# A nanobody against a helical face of MgtE

The target is an MgtE N-terminal domain-containing protein from Bacillus thuringiensis: VHELIKNKSYDIAMEMKGFQHKDQISLIKCFPTEKGAKILSYITPEEQYNICTNLPVDKGGELLARQSIDDLVDVILSIHPLQAEKLIQLLS

The starting binder is a nanobody (VHH): QVQLVESGGGLVQAGGSLRLSCAASGFTSPIFITAWYRQAPGKEREWVAAIEGKGGEAKYADSVKGRFTISRDNAKNTVYLQMNSLKPEDTAVYYCYVLSRRAYWGQGTQVTVSA

Predicted structure:
Amino acid sequence: VHELIKNKSYDIAMEMKGFQHKDQISLIKCFPTEKGAKILSYITPEEQYNICTNLPVDKGGELLARQSIDDLVDVILSIHPLQAEKLIQLLS
Amino acid sequence: QVQLVESGGGLVQAGGSLRLSCAASGFTSPIFITAWYRQAPGKEREWVAAIEGKGGEAKYADSVKGRFTISRDNAKNTVYLQMNSLKPEDTAVYYCYVLSRRAYWGQGTQVTVSA
Repeated sequence: VHELIKNKSYDIAMEMKGFQHKDQISLIKCFPTEKGAKILSYITPEEQYNICTNLPVDKGGELLARQSIDDLVDVILSIHPLQAEKLIQLLS
Repeated sequence: QVQLVESGGGLVQAGGSLRLSCAASGFTSPIFITAWYRQAPGKEREWVAAIEGKGGEAKYADSVKGRFTISRDNAKNTVYLQMNSLKPEDTAVYYCYVLSRRAYWGQGTQVTVSA
């Protein structure tokens, strides 16, 4: 059984998988950072990379900063190492 | 200057064991991940195992779970990959990878598993 808030973020993530990348980015921009980060936790690491690195630098960094270390490690290990380097640079 | 020094590769028969080492030095920024990748001839480089920078949880590719163990010695700033029950399919160049402010790669060490 899922909580309503968790289900809403999960449902948004599932719907967004059918969007083109530019529309996924636009959608995430519209949410507060905390909600956006929760939605991102349900999508694939490659999609997370594409969204975070195509947002304004401070927004992408804020979203990544909301991830737990364990979740961030999962993303970093699932993408190409050069992409991982770019992703980490958003946190500095 | 950042240095990654790999050792422990070699030739071993199927069913055997090897332990790889990656000694890291010269890092001035936090290390987020230390990992092992491998690349077999004609294939893309693939992730094998990883450990969080301060010795957090270890993670493994499905193909090596239960056979490989990654560990960290914080005093020596060294990460190990214990490889047991080796198979010919494990034959590859194994690369140490460290993610900090940048990605750093070792030069690789050859592991060859004969049938």

Numbering is sequential along each chain, not by an antibody scheme. Every residue named from 69 to 92 is the target's, and all others are the binder's.

The site is mostly helical. Its nonpolar residues include I69, V73, I76, L77, P81, I88 and L91, and its acids are D70, D74 and E85. At the start, the binder's CDR1 meets V73, I76, L77 and I88, CDR2 lies toward D70 and D74, and CDR3 reaches from I76 to I88. All structures and changes in binding described here are computer predictions, untested by experiment.

## CDR3 and the surface around E85

With I33L + R101F, predicted binding is stronger. In CDR1, L33 keeps V73 and L77 but gives up I76. In CDR3, R101 only grazed E85 and Q89, whereas F101 lies against I88, L91 and S92 and forms a backbone hydrogen bond with Q89. The backbone of A103 also gains a bond to E85. Covering nonpolar surface with a ring is a plausible benefit, though the two mutations are not separated. This mutant becomes the running best.

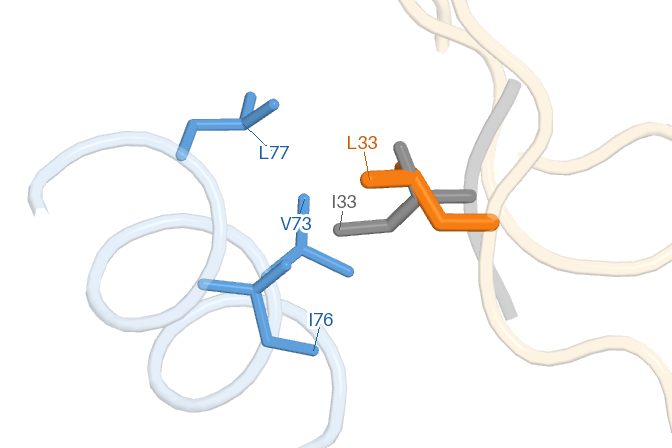
I33L beside target V73, I76 and L77, with the old side chain gray, the new one orange and target residues blue. Here and below, any dashes link polar atoms that lie close in one sampled model; the description keeps to bonds found in a majority of the models.

Y97R + F101Y + R102Q makes the modelled interaction much weaker, leaving no reliable placement for the binder. Y97 had rested against P81, F101 covered I88 and L91, and R102 only brushed E85. Making both aromatic contacts more polar may be costly, but no single mutation can be blamed.

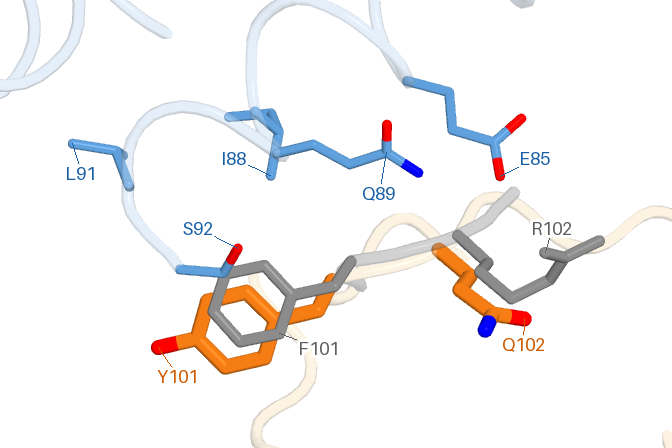
F101Y and R102Q laid onto the earlier pose, with target E85, I88, Q89, L91 and S92.

Computed binding goes far down with Y97E + R102L + A103D, and the pose is uncertain. The ring against P81 is again removed, and two acids arrive near the target's E85, where A103 sat. Charge repulsion is a reasonable suspicion.

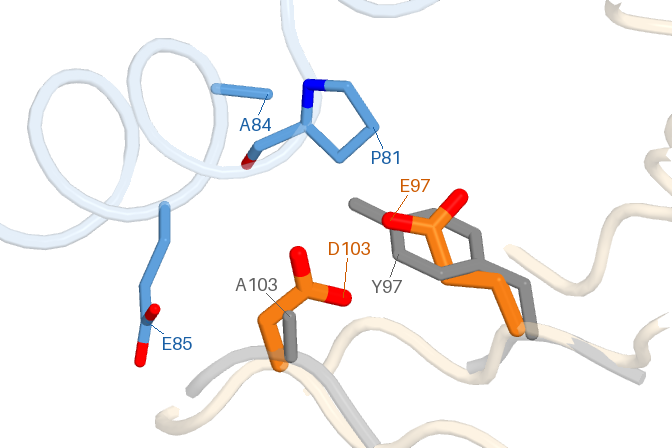
Y97E and A103D laid onto the earlier pose, with target P81, A84 and E85.

A103Y gives weaker predicted binding. Tyrosine retains alanine's contact and backbone bond with E85 and reaches P81 and L82 as well. These added contacts do not explain the decline, and A103 stays.

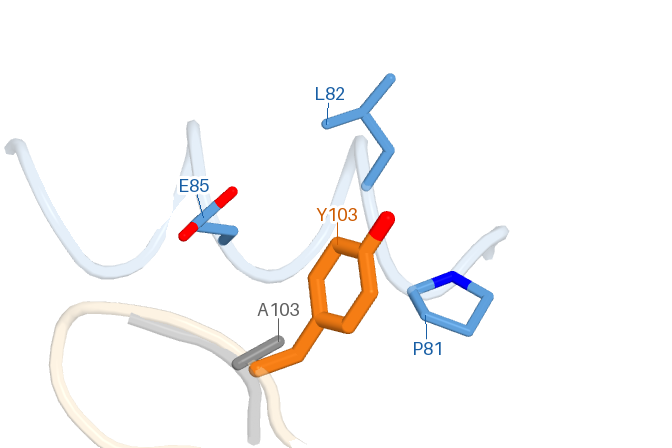
A103Y with target P81, L82 and E85.

Under R102E + A103K, the modelled interface deteriorates sharply and has no dependable geometry. Both positions lay by E85. Lysine might seem a natural partner for that acid, but it replaces a small side chain and arrives with a glutamate that could repel E85.

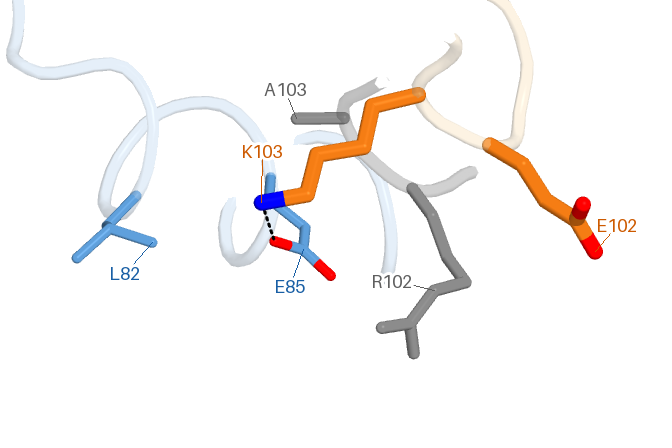
A103K and R102E with target L82 and E85.

## The nonpolar face and its edges

With E57I + F101M, the modelled interface improves. In CDR2, E57 held a negative charge close to the target's D70, while I57 is neutral and touches both I69 and D70. M101 keeps only S92 of phenylalanine's partners. Elsewhere, Y97 gains a hydrogen bond to the P81 backbone and L33 loses L77. Relief of repulsion at 57 may outweigh the lost contacts, although it is not tested alone. Both mutations enter the running best.

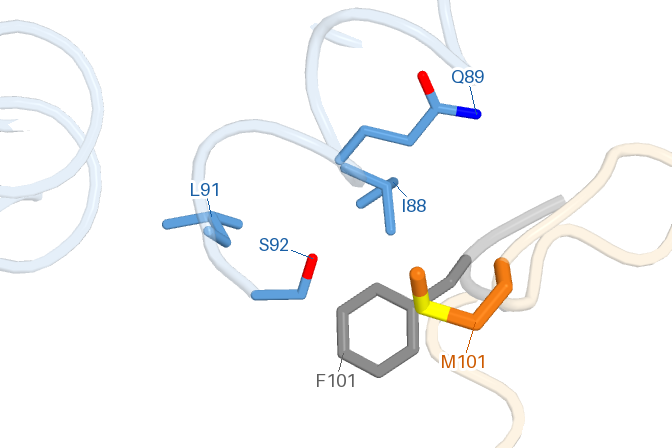
F101M with target I88, Q89, L91 and S92.

L33Q + S100K leaves predicted binding much weaker, with no convincing bound arrangement. L33 lay against V73 and I76, nonpolar partners that offer a glutamine amide little to bond with. S100 scarcely reached I88, and a long, charged lysine there could add to the cost.

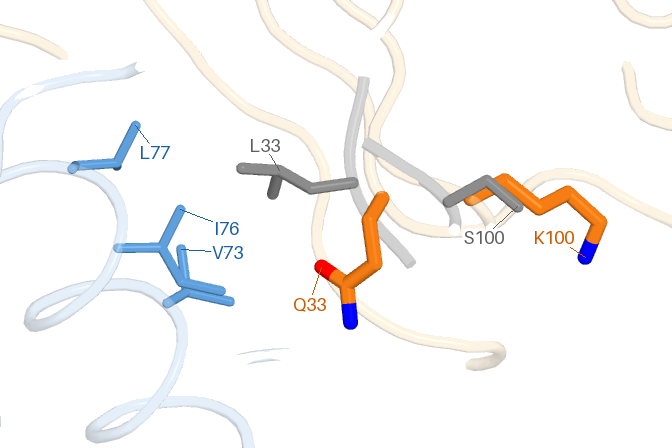
L33Q and S100K laid onto the earlier pose, with target V73, I76 and L77.

Computed binding also drops steeply for A50Q + L99F, whose position on the target is unresolved. A50 in CDR2 sat against L77, and L99 in CDR3 fitted among I76, A84 and I88. Both replacements are larger, so crowding is a possible cause.

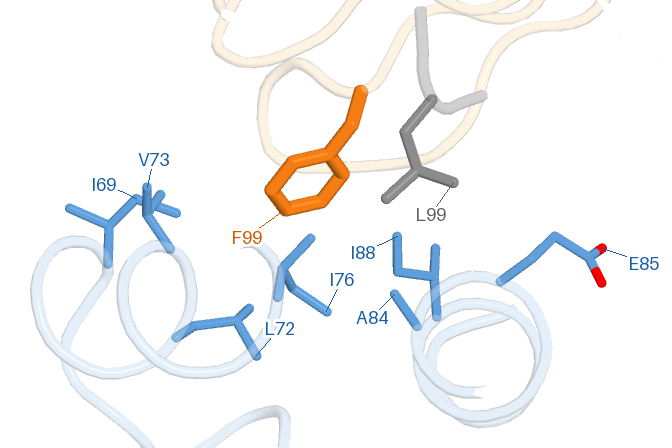
L99F with target I69, L72, V73, I76, A84, E85 and I88.

F32Y + A50G + I57L makes the modelled interaction far weaker, and no trustworthy pose emerges. F32 in CDR1 had touched L72, I76 and I88. The mutations add a hydroxyl to that ring, remove the methyl against L77 and shift the branching beside I69. Each looks conservative, and their shares of the loss are unknown.

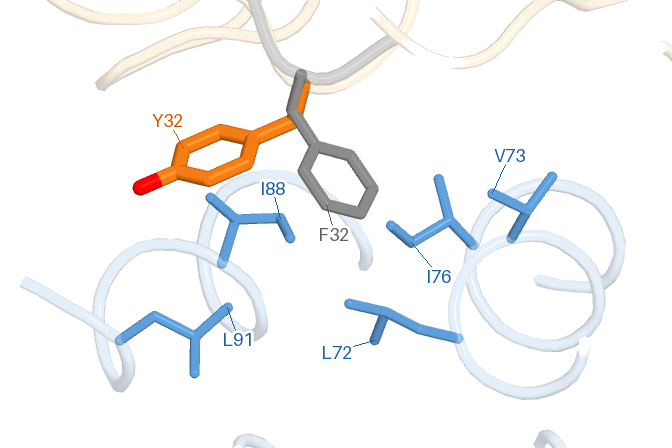
F32Y with target L72, V73, I76, I88 and L91.

## Position 103, beside P81 and E85

For A103N, computed binding goes up. Asparagine preserves the contact and backbone bond with E85, touches P81 and hydrogen-bonds to the P81 backbone, while Y97 loses its own bond there. L33 regains L77, and E52 touches V73. Since tyrosine also reached P81 without benefit, a compact hydrogen-bond donor seems more useful here than bulk. N103 joins the running best.

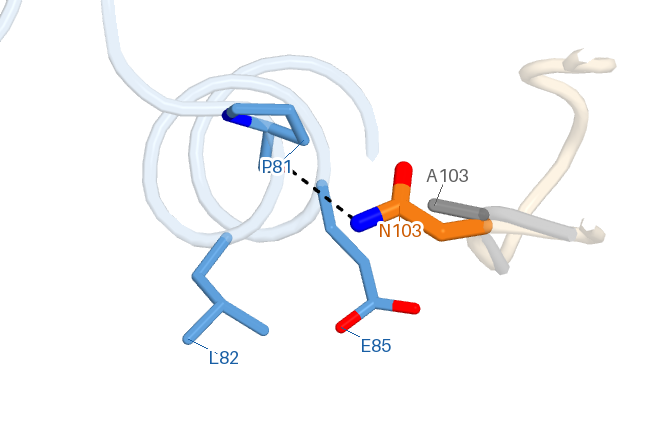
A103N with target P81, L82 and E85.

N103D makes predicted binding far weaker, and the binder can no longer be placed with confidence. Aspartate has nearly the same shape as asparagine, but its side chain cannot donate a hydrogen bond to the P81 carbonyl, and it brings negative charge next to E85. Either difference could account for the loss.

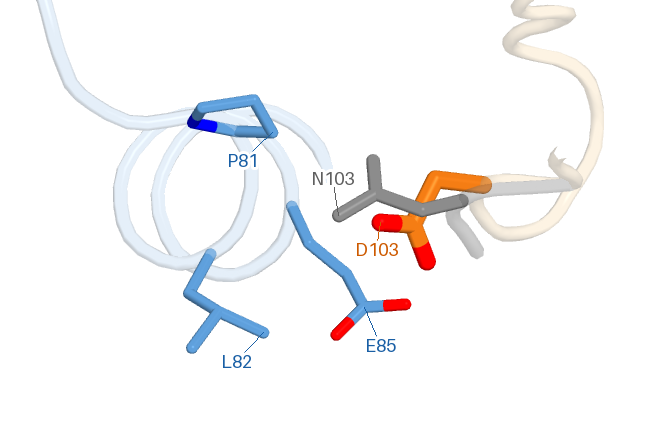
N103D laid onto the earlier pose, with target P81, L82 and E85.

## CDR2 and the neighbouring loops

With E52F, the modelled interface deteriorates greatly. E52 lay against I69 and V73, but F52 meets L72, I88 and L91 because the binder adopts a different pose. The ring's new partners thus belong to a poorer arrangement, rather than adding to the existing one.

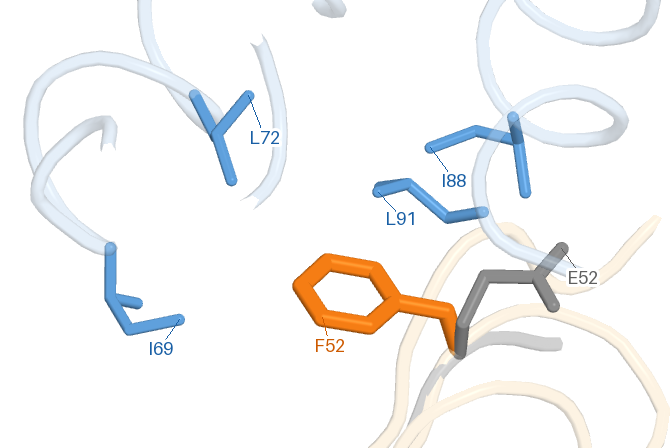
E52F with the old binder laid onto the new pose, showing target I69, L72, I88 and L91.

The modelled interaction gets stronger with S29D + K54S + M101F. Positions 29 in CDR1 and 54 in CDR2 make no lasting target contact before or after. M101 had by now come to touch Q89 and S92, with a backbone bond to Q89. F101 keeps that bond and S92, and recovers I88 and L91. This is the most visible explanation, though indirect effects of the other mutations remain possible. All three pass into the running best.

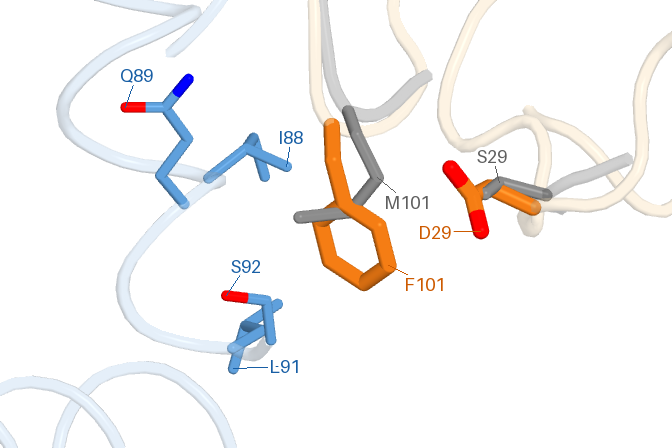
M101F and S29D, with target I88, Q89, L91 and S92.

K59N sends computed binding far down and leaves the pose in doubt. K59 in CDR2 formed salt bridges with D70 and D74 while its hydrocarbon stem lay along V73 and L77. Short, neutral asparagine offers neither the charge nor the reach.

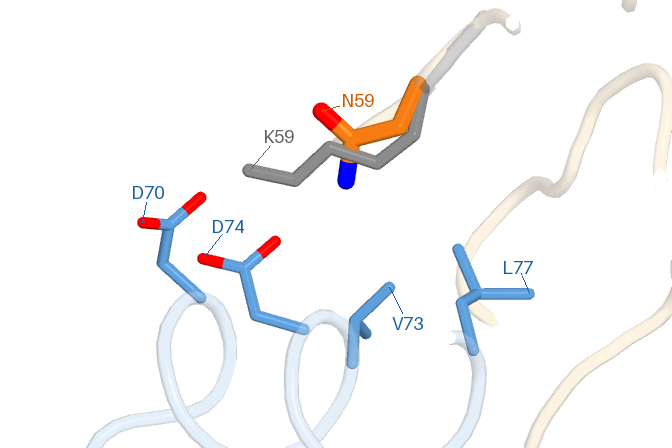
K59N laid onto the earlier pose, with target D70, V73, D74 and L77.

Predicted binding is likewise much weaker with K59Y, again without a reliable pose. Tyrosine could in principle cover V73 and L77, but it cannot replace the salt bridges. Together, the two substitutions suggest that this position needs positive charge on a long, flexible chain.

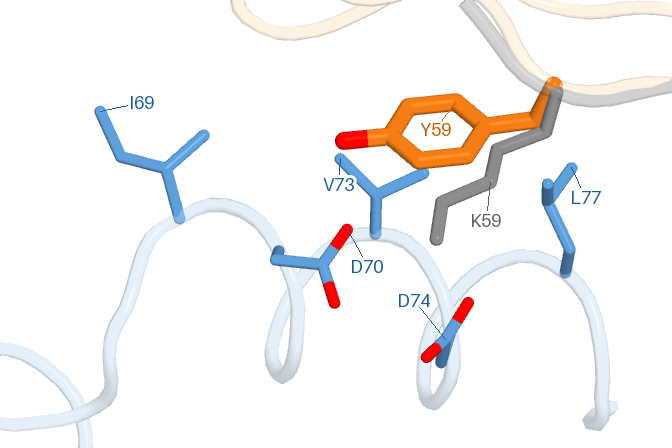
K59Y laid onto the earlier pose, with target I69, D70, V73, D74 and L77.

## Contacts from V73 to L91

F101Y + N103V gives a weaker modelled interaction. Y101 keeps I88, S92 and the backbone bond to Q89, but trades contact with L91 for Q89. V103 still touches P81 and E85 and keeps the E85 backbone bond, but cannot bond to the P81 backbone as asparagine did. F32 also loses L91, and framework W47 loses a hydrogen bond to the L77 backbone. Either mutation may be responsible.

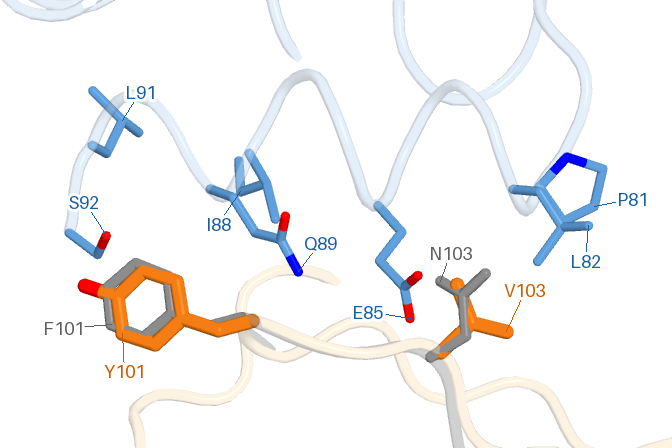
F101Y and N103V with target P81, L82, E85, I88, Q89, L91 and S92.

With L33I + A50Q + L99G, computed binding falls a long way and no credible pose remains. Isoleucine at 33 was compatible with the starting pose, so suspicion falls more on the others. Glutamine puts a polar group where A50 met L77, and glycine removes the side chain that contacted I76, A84 and I88.

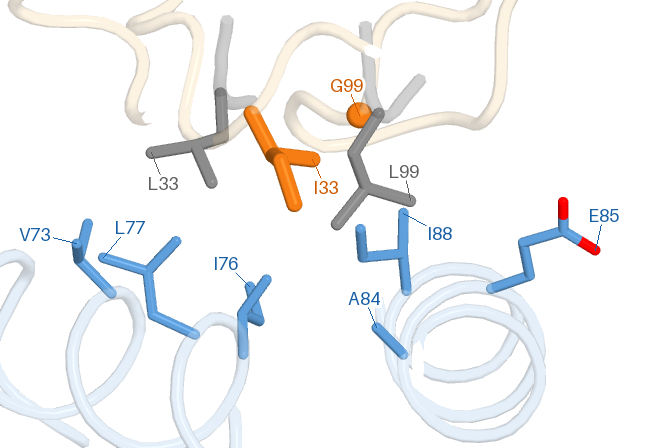
L33I and L99G with target V73, I76, L77, A84, E85 and I88.

## What the target wants from a binder

The best design overall carries S29D + I33L + K54S + E57I + R101F + A103N: QVQLVESGGGLVQAGGSLRLSCAASGFTDPIFLTAWYRQAPGKEREWVAAIEGSGGIAKYADSVKGRFTISRDNAKNTVYLQMNSLKPEDTAVYYCYVLSFRNYWGQGTQVTVSA

Its predicted binding is far stronger than the starting design's, though the modelled interface is only moderately certain.

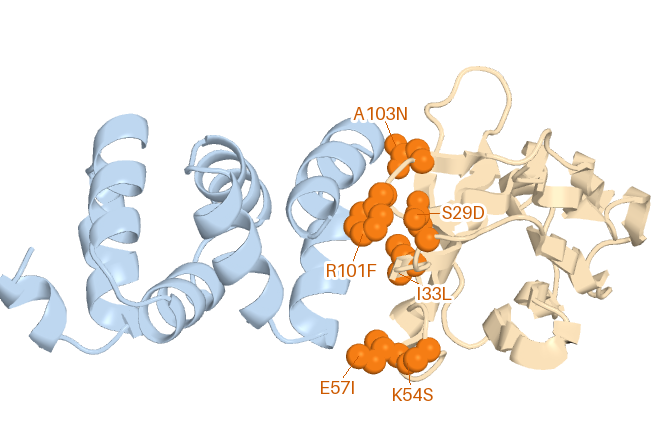
The final complex, with the target pale blue, the binder pale orange and side chains that differ from the start as orange spheres.

The predictions favor nonpolar side chains across the target's hydrophobic face: L33 against V73 and L77, a small A50 against L77, L99 among I76, A84 and I88, and F32 and F101 over I88 and L91. Y97 and framework Y37 and W105 surround P81, while W47 meets L77. These preferences come from contacts and combined mutations, so individual contributions remain uncertain.

Single mutations give firmer support to lysine at 59, pairing with D70 and D74, and to a compact, neutral donor at 103, bonding to the P81 backbone. A neutral isoleucine at 57 appears to suit I69 and D70.

The predictions argue against an acid at 103, loss of the charge at 59, and aromatic rings at 52 or 103. More tentatively, they discourage an acid at 57, polar side chains at 33, charged ones at 97, and changes of size at 50 or 99.